# Designing a minibinder against a Clp R domain-containing protein

The target is a Clp R domain-containing protein from a Dehalococcoidia bacterium.

Target sequence: MTPDGEEAVRFLDILTTASSVAHARRADAVAAVHLLEAIDVLTGAPEPDDVGPSASPLGHRRTELSAEPAVRELTQRWFARLGGTPEASLDADALTELRTEIETLVRS

Starting binder sequence: SARHRNYFQLQVIAGAAIERTAAEIRRIRRERPGLSRREQRRLARRLFRERFRRFGGPPEEAEYFLEDVDRAIA

Modelled complex:
Amino acid sequence: MTPDGEEAVRFLDILTTASSVAHARRADAVAAVHLLEAIDVLTGAPEPDDVGPSASPLGHRRTELSAEPAVRELTQRWFARLGGTPEASLDADALTELRTEIETLVRS
Amino acid sequence: SARHRNYFQLQVIAGAAIERTAAEIRRIRRERPGLSRREQRRLARRLFRERFRRFGGPPEEAEYFLEDVDRAIA
Repeated sequence: MTPDGEEAVRFLDILTTASSVAHARRADAVAAVHLLEAIDVLTGAPEPDDVGPSASPLGHRRTELSAEPAVRELTQRWFARLGGTPEASLDADALTELRTEIETLVRS
Repeated sequence: SARHRNYFQLQVIAGAAIERTAAEIRRIRRERPGLSRREQRRLARRLFRERFRRFGGPPEEAEYFLEDVDRAIA
């Protein structure tokens, strides 16, 4: 296993994972801290698996967990920057930049 | 029915698709100034559905965002 070849992270997977984290923590919305945890999960940081699959059918999902406005704006900007496609992914440098922006949002 | 389990992901996909659709409608307005606003809305919604699908949005979820499409091209 080579670390260089495994550093690309799919952007939409970050969003899915963040929602799962927020749901498991019984949050009212996806916040910046949930994005940070999602990145840690996807980059292999050790963490107990509290982020199980959603118990609700997707038919109820439109109102269940939306993102806080600042989180939505940040992630929409990044999705567009990465090409706006389902294959959009981040290499290590982009992921570091994204993480830095999220950390700034958490502190604000 | 099986829907995407992550509404946050859908919001982000829809936002990108709306942005692309609004840009195209602005271009069409310059090129076809006689096209009615009703026809522009109808075209925008059709373009949005196609882009939403291409960006990975499940087709059945597109309906949640049509009012946002209308606002974006207003």

All structures and binding outcomes here are computed predictions, and none has been measured.

## The target's Ser66 loop and Leu15 pocket

First, a quick look at Arg3Val/Gln11Phe in the binder: the pair is predicted to hurt binding. In the starting design, our baseline, Arg3 makes no lasting contact, while Gln11 in the first helix rests against target Ser66 and hydrogen-bonds to the backbone of target Ala67. Phenylalanine cannot make that bond, which may matter, but the variant cannot be placed reliably on the target. Neither substitution is kept.

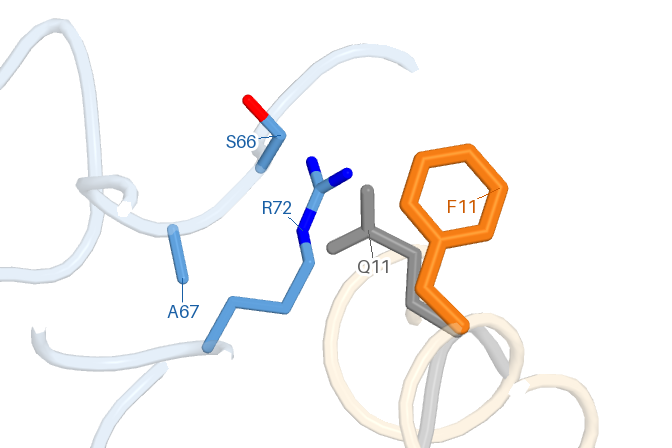
Gln11Phe beside target Ser66, Ala67 and Arg72, with the old side chain in gray, the new one in orange and target residues in blue. Throughout, dashed lines are the polar contacts of just the one model drawn; some don't hold up in repeat predictions, and the text doesn't count them.

Let's talk about Phe8Ile. It weakens predicted binding. Binder Phe8 sits in a hydrophobic pocket formed by target Leu15, Val30, Leu35, Ala67, Val71 and Thr75. With isoleucine, no dependable binding arrangement emerges, perhaps because a shorter, branched side chain cannot fill the space of the ring. Phe8 stays.

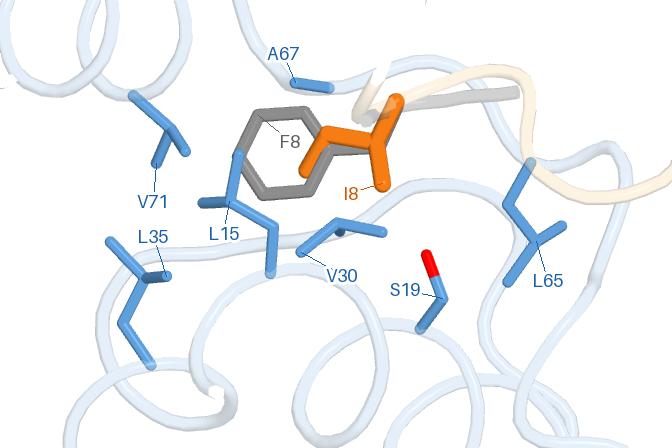
Phe8Ile among target Leu15, Val30, Leu35, Ala67 and Val71.

With Tyr7Arg included, the binder is expected to outbind the baseline by a wide margin. Binder Tyr7 touches only target Ser66. Arginine lies along target Glu64, Leu65 and Ser66 and forms hydrogen bonds with Glu64 that involve the backbone of each residue. A long, flexible, positive side chain plausibly suits this loop, with its acidic residue and available backbone. Among other shifts, binder Gln11 gains a hydrogen bond to target Ser66, and binder Arg20 to the backbone of target Ala80. This variant becomes the baseline.

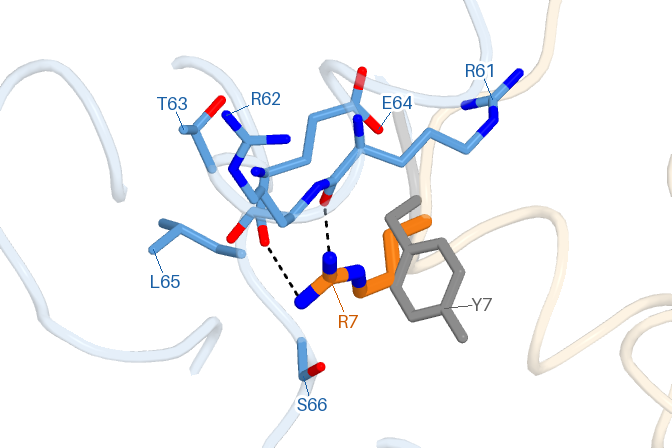
Tyr7Arg alongside the target stretch from Arg61 to Ser66.

## The target's Gly84 loop and the binder's aromatic residues

Incorporating Gly15Tyr/Gly56Tyr sharply reduces predicted affinity. The backbone of binder Gly15 hydrogen-bonds to target Gln76, and Gly56, in a binder loop, grazes target Pro86. The variant has no trustworthy placement. Large rings may not fit where glycine allows a close approach, though we cannot tell which site is responsible. Both glycines remain.

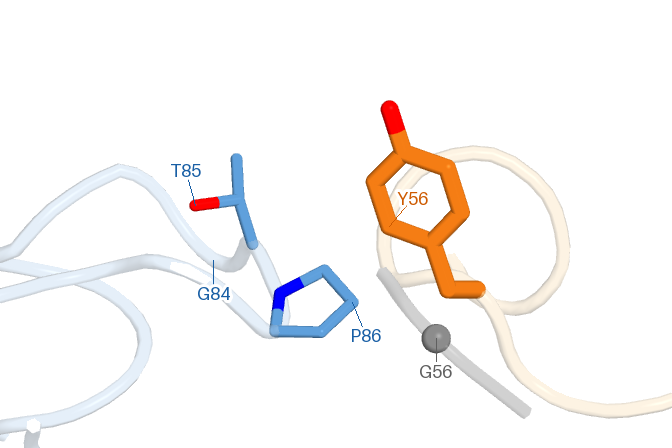
Gly56Tyr near target Gly84, Thr85 and Pro86.

A quick pass on Leu10Glu/Phe55Tyr: modelled binding suffers greatly. Binder position 10 has no persistent contact in either form, and either ring at position 55, in the second helix, lies against target Phe79 and Gly84. Binder Gln9 loses its contact with target Leu15, but the contacts do not explain so large a drop. The baseline stands.

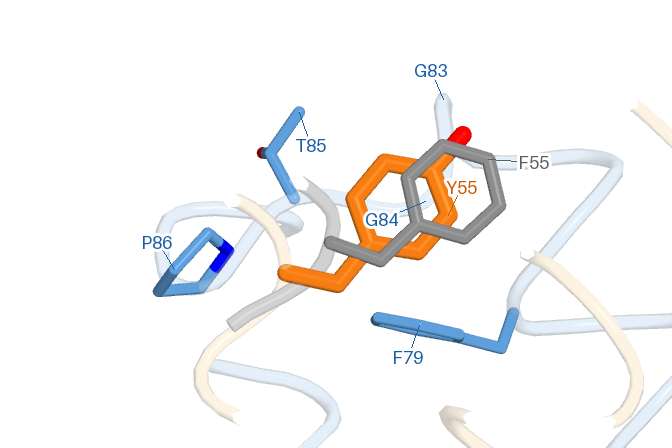
Phe55Tyr with target Phe79 and the loop from Gly83 to Pro86.

Let's turn to Phe8Leu. It is predicted to hurt binding severely. Where phenylalanine fills the target's Leu15 pocket, leucine leaves the binder without a convincing bound position. As with isoleucine, hydrophobicity alone seems insufficient, and the pocket probably needs the size and flat shape of the ring. Phe8 is retained.

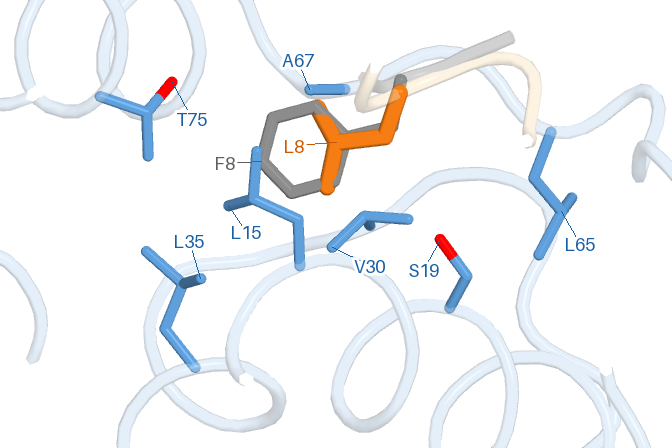
Phe8Leu among target Leu15, Val30, Leu35, Ala67 and Thr75.

## The start of the binder's first helix

As long as Asn6Thr/Gln11Glu is included, the binder is predicted to outbind the baseline. At binder position 6, just before the helix, a hydrogen bond to target Ser19 gives way to packing against target Thr16. Binder Glu11 keeps glutamine's hydrogen bond to target Ser66 and its contact with target Arg72, and adds packing against Ser66. A negative charge near that arginine may help, but neither substitution is tested alone. Binder Arg7 also gains a hydrogen bond to target Ser66 and binder His4 reaches target Leu58, while the bond from binder Arg20 to target Ala80 is lost. Both substitutions carry forward.

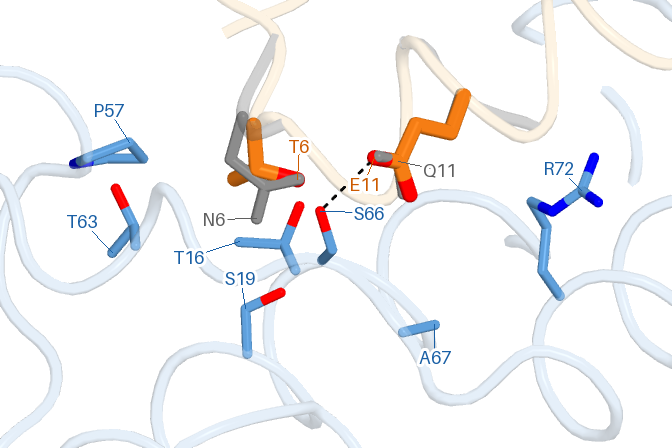
Asn6Thr/Gln11Glu with target Thr16, Ser19, Ser66 and Arg72.

Introducing Glu11His/Arg20Met lowers computed affinity. Binder His11 loses the hydrogen bond to target Ser66 and only brushes target Arg72 and Gln76. Binder Met20 gives up what was a faint contact with target Ala80. The visible loss is greater at position 11, though either substitution could contribute. Neither is adopted.

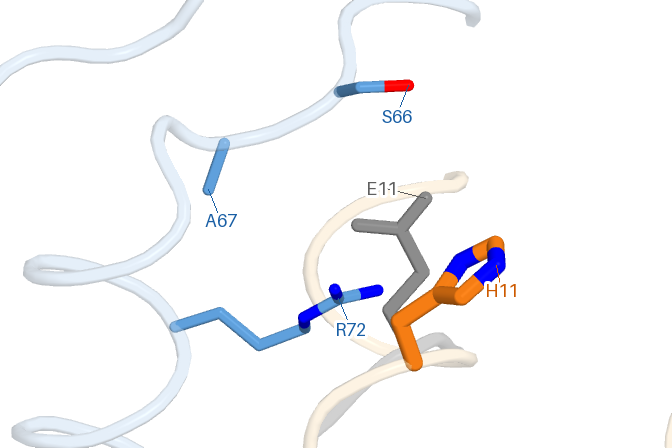
Glu11His beside target Ser66, Ala67 and Arg72.

A brief look at Arg7Lys/Phe8Leu: predicted binding falls steeply. Binder Lys7 still touches target Glu64 and hydrogen-bonds to Ser66, but covers less of the loop. Binder Leu8 reaches target Leu15 and Val30 and misses the rest of the pocket. Since Phe8Leu is damaging alone, the underfilled pocket is the likelier cause. The baseline is unchanged.

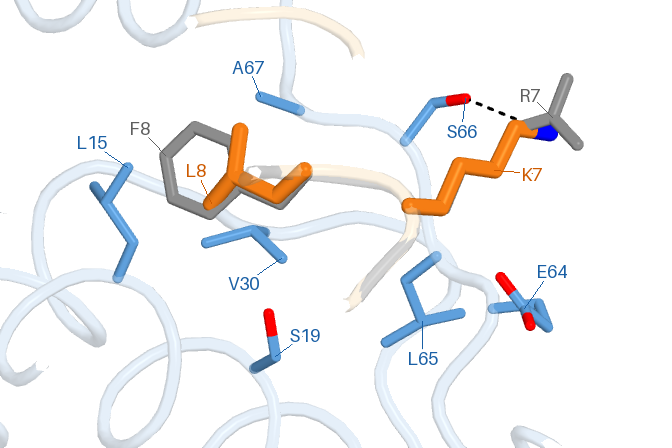
Arg7Lys/Phe8Leu with target Leu15, Val30, Glu64 and Ser66.

Consider Arg7Val/Glu19Ser. It greatly weakens modelled binding. Binder Val7 still meets target Glu64 and Leu65 but loses both packing and hydrogen bonding with Ser66, and binder Ser19 drops a marginal contact with target Gln76. The bond from binder Gly15 to that glutamine also disappears. Valine may be too short and nonpolar for the loop, although its effect is not isolated. We set the pair aside.

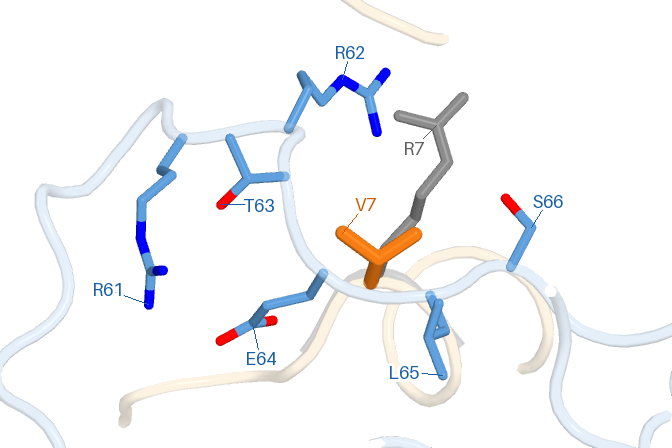
Arg7Val alongside the target stretch from Arg61 to Ser66.

## The target's Gln76 and Phe79 surface and its neighbours

With Ala16Val/Phe55Gly in place, the binder is expected to bind more tightly than the baseline. Binder Ala16 touches only target Phe79, whereas valine spans Gln76, Phe79 and Ala80. Removing the ring at binder position 55 leaves only glancing contacts around target Phe79 and Gly84. Meanwhile, binder Ile13 settles against target Leu12, and binder Arg20 regains its bond to the backbone of target Ala80. Fuller packing by the first helix may outweigh the lost ring, or removing the ring may itself help that helix seat. Both substitutions enter the baseline.

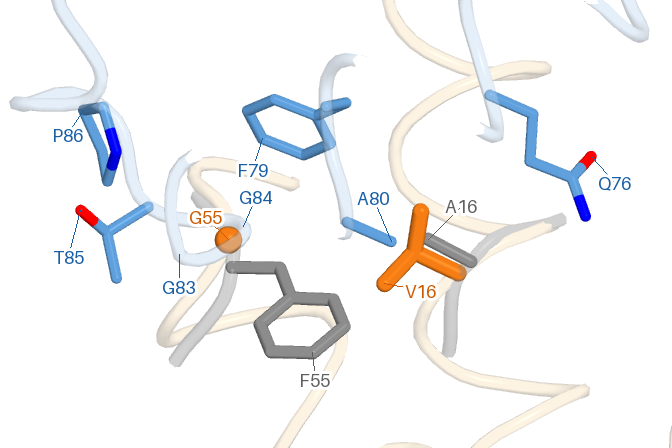
Ala16Val/Phe55Gly with target Gln76, Phe79, Ala80 and Gly84.

Incorporating Phe8Ile/Val16Ala reduces predicted affinity. Binder Ile8 contacts target Leu15, Val30 and Ala67 but no longer Leu35, Val71 or Thr75. Binder Ala16 only skims the surface that valine covers, and binder Arg20 loses its bond to target Ala80. Thinner packing at both sites probably contributes, so Phe8 and Val16 stay.

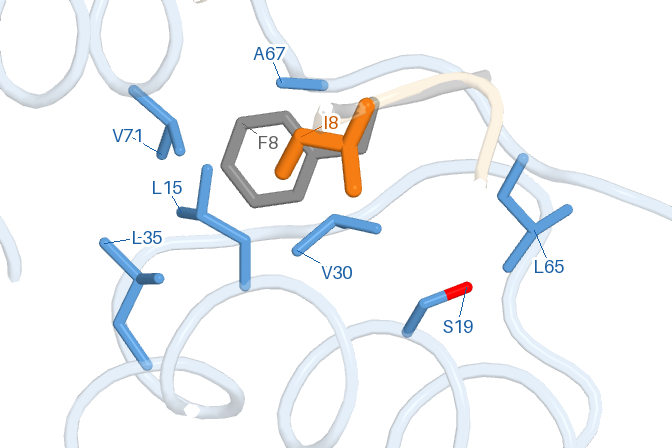
Phe8Ile with target Leu15, Val30, Leu35, Ala67 and Val71.

A quick pass on Gly15Asn: it is computed to hurt binding. Asparagine replaces glycine's backbone hydrogen bond to target Gln76 with a side-chain bond and added packing, and binder Val12 now touches Gln76 too. These contacts do not explain the decline, a reminder that a busier interface need not be a better one. Gly15 remains.

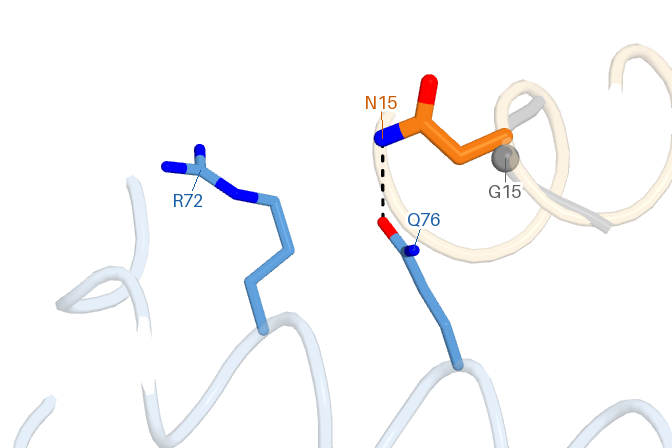
Gly15Asn near target Arg72 and Gln76.

Let's talk about Glu11Ile. It leaves predicted binding about the same. Isoleucine loses the hydrogen bond to target Ser66 but still lies against both Ser66 and Arg72. This suggests that neither the bond nor the negative charge is essential while the packing survives, which it does not in the histidine variant. The baseline keeps Glu11.

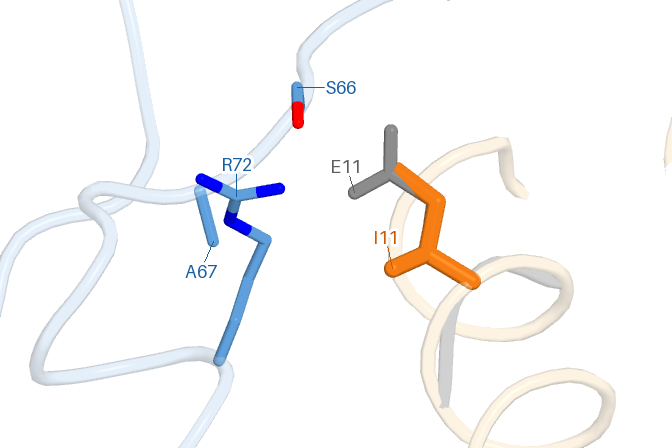
Glu11Ile beside target Ser66, Ala67 and Arg72.

## The flanks at target Leu12 and Ser66

Carrying Arg5Ala/Gly15Asn, the binder is predicted to underperform the baseline. Binder Ala5 loses arginine's light contacts with target Leu12 and Pro86, and binder Asn15 again bonds to and presses against target Gln76. Binder Gln9 also loses its hold on target Leu12, Leu15 and Thr16. Gly15Asn is unfavorable alone, so any separate cost of Arg5Ala is unclear. Neither is carried forward.

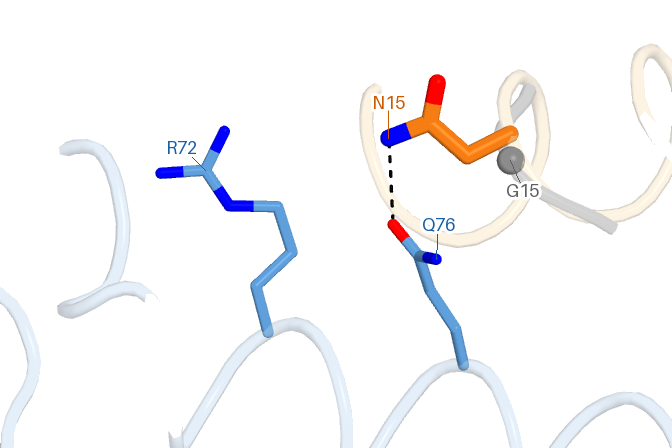
Gly15Asn with target Arg72 and Gln76.

Introducing Ile13Leu lowers expected affinity. Binder Ile13 bridges target Leu12 and Phe79, while leucine reaches only Phe79, and binder Gly15 loses its backbone bond to target Gln76. Because the side chains are isomers, the position of the branch is the likely explanation. Ile13 stays.

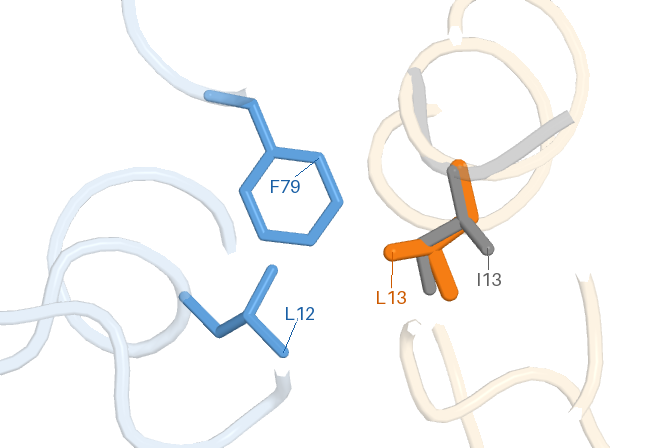
Ile13Leu with target Leu12 and Phe79.

A brief look at Gln9Glu: it appears neutral for predicted binding. Glutamate keeps the contact with target Leu15 and the hydrogen bond to target Thr16. Lacking glutamine's amide donor, it loses the bond to the backbone of target Leu12, apparently at little net cost. The baseline retains Gln9.

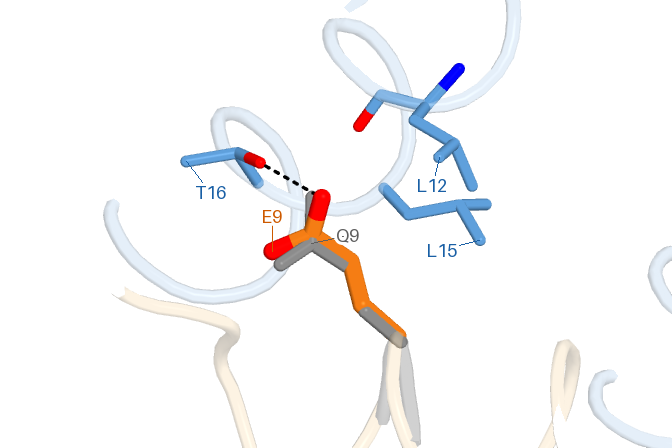
Gln9Glu beside target Leu12, Leu15 and Thr16.

Consider Arg5Lys/Arg7Lys. It makes little difference to modelled binding. Binder Lys5 remains peripheral, just brushing target Leu12. Binder Lys7 keeps contact with target Glu64 and Leu65 and the hydrogen bond to Ser66, but loses the Ser66 packing and a backbone-to-backbone bond with target Thr63. Binder Ile13 also slips off target Leu12. Lysine seems an adequate stand-in, which supports attributing the Arg7Lys/Phe8Leu result mainly to leucine. Both arginines are kept.

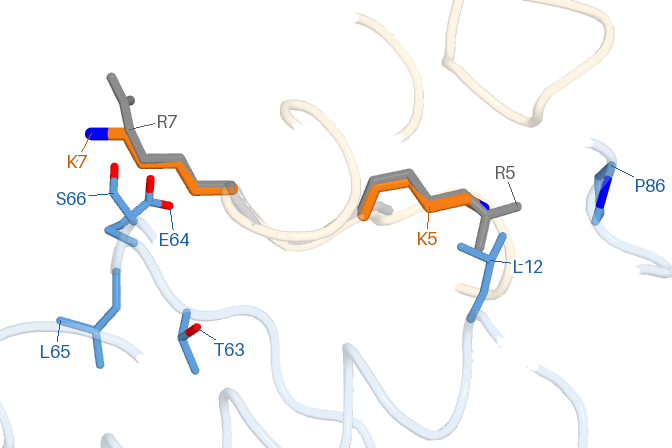
Arg5Lys/Arg7Lys with target Leu12, Pro86 and the stretch from Thr63 to Ser66.

## The interface as a whole

The best design carries Asn6Thr/Tyr7Arg/Gln11Glu/Ala16Val/Phe55Gly. It is predicted to bind far better than the starting design, and its interface is modelled with confidence.

Final binder sequence: SARHRTRFQLEVIAGVAIERTAAEIRRIRRERPGLSRREQRRLARRLFRERFRRGGGPPEEAEYFLEDVDRAIA

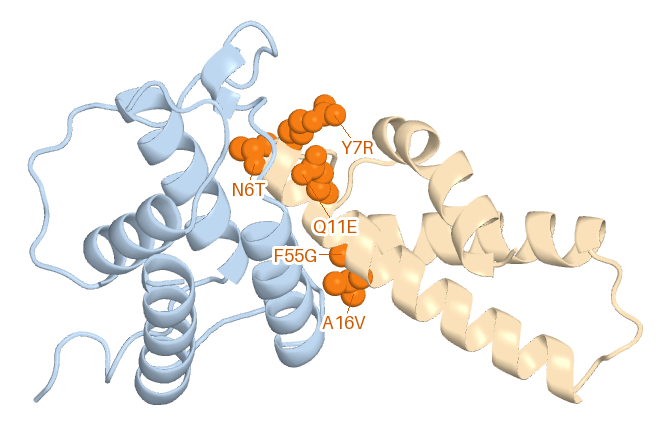
The final complex, with the target in pale blue, the binder in pale orange and side chains that differ from the start as orange spheres.

The predictions favor an interface carried by the binder's first helix, with Phe8 filling the target's Leu15 pocket. Binder Val12, Ile13 and Val16 continue this hydrophobic face onto target Phe79. At binder position 7, they favor a long, positive hydrogen-bond donor along the target loop from Glu64 to Ser66, either arginine or, apparently, lysine.

Other binder positions allow some choice. Position 9 accepts glutamine or glutamate, both bonding to target Thr16, and position 11 accepts glutamate or isoleucine, both lying against target Ser66 and Arg72. Binder Thr6 is favored together with Glu11, and Val16 together with Gly55, so their individual contributions remain unknown.

The predictions argue against leucine or isoleucine at binder position 8, leucine at 13, and replacing Gly15 with asparagine. On the less certain evidence of paired substitutions, they also discourage valine at 7, rings at 11, glutamate at 10, and tyrosine at 15, 55 or 56.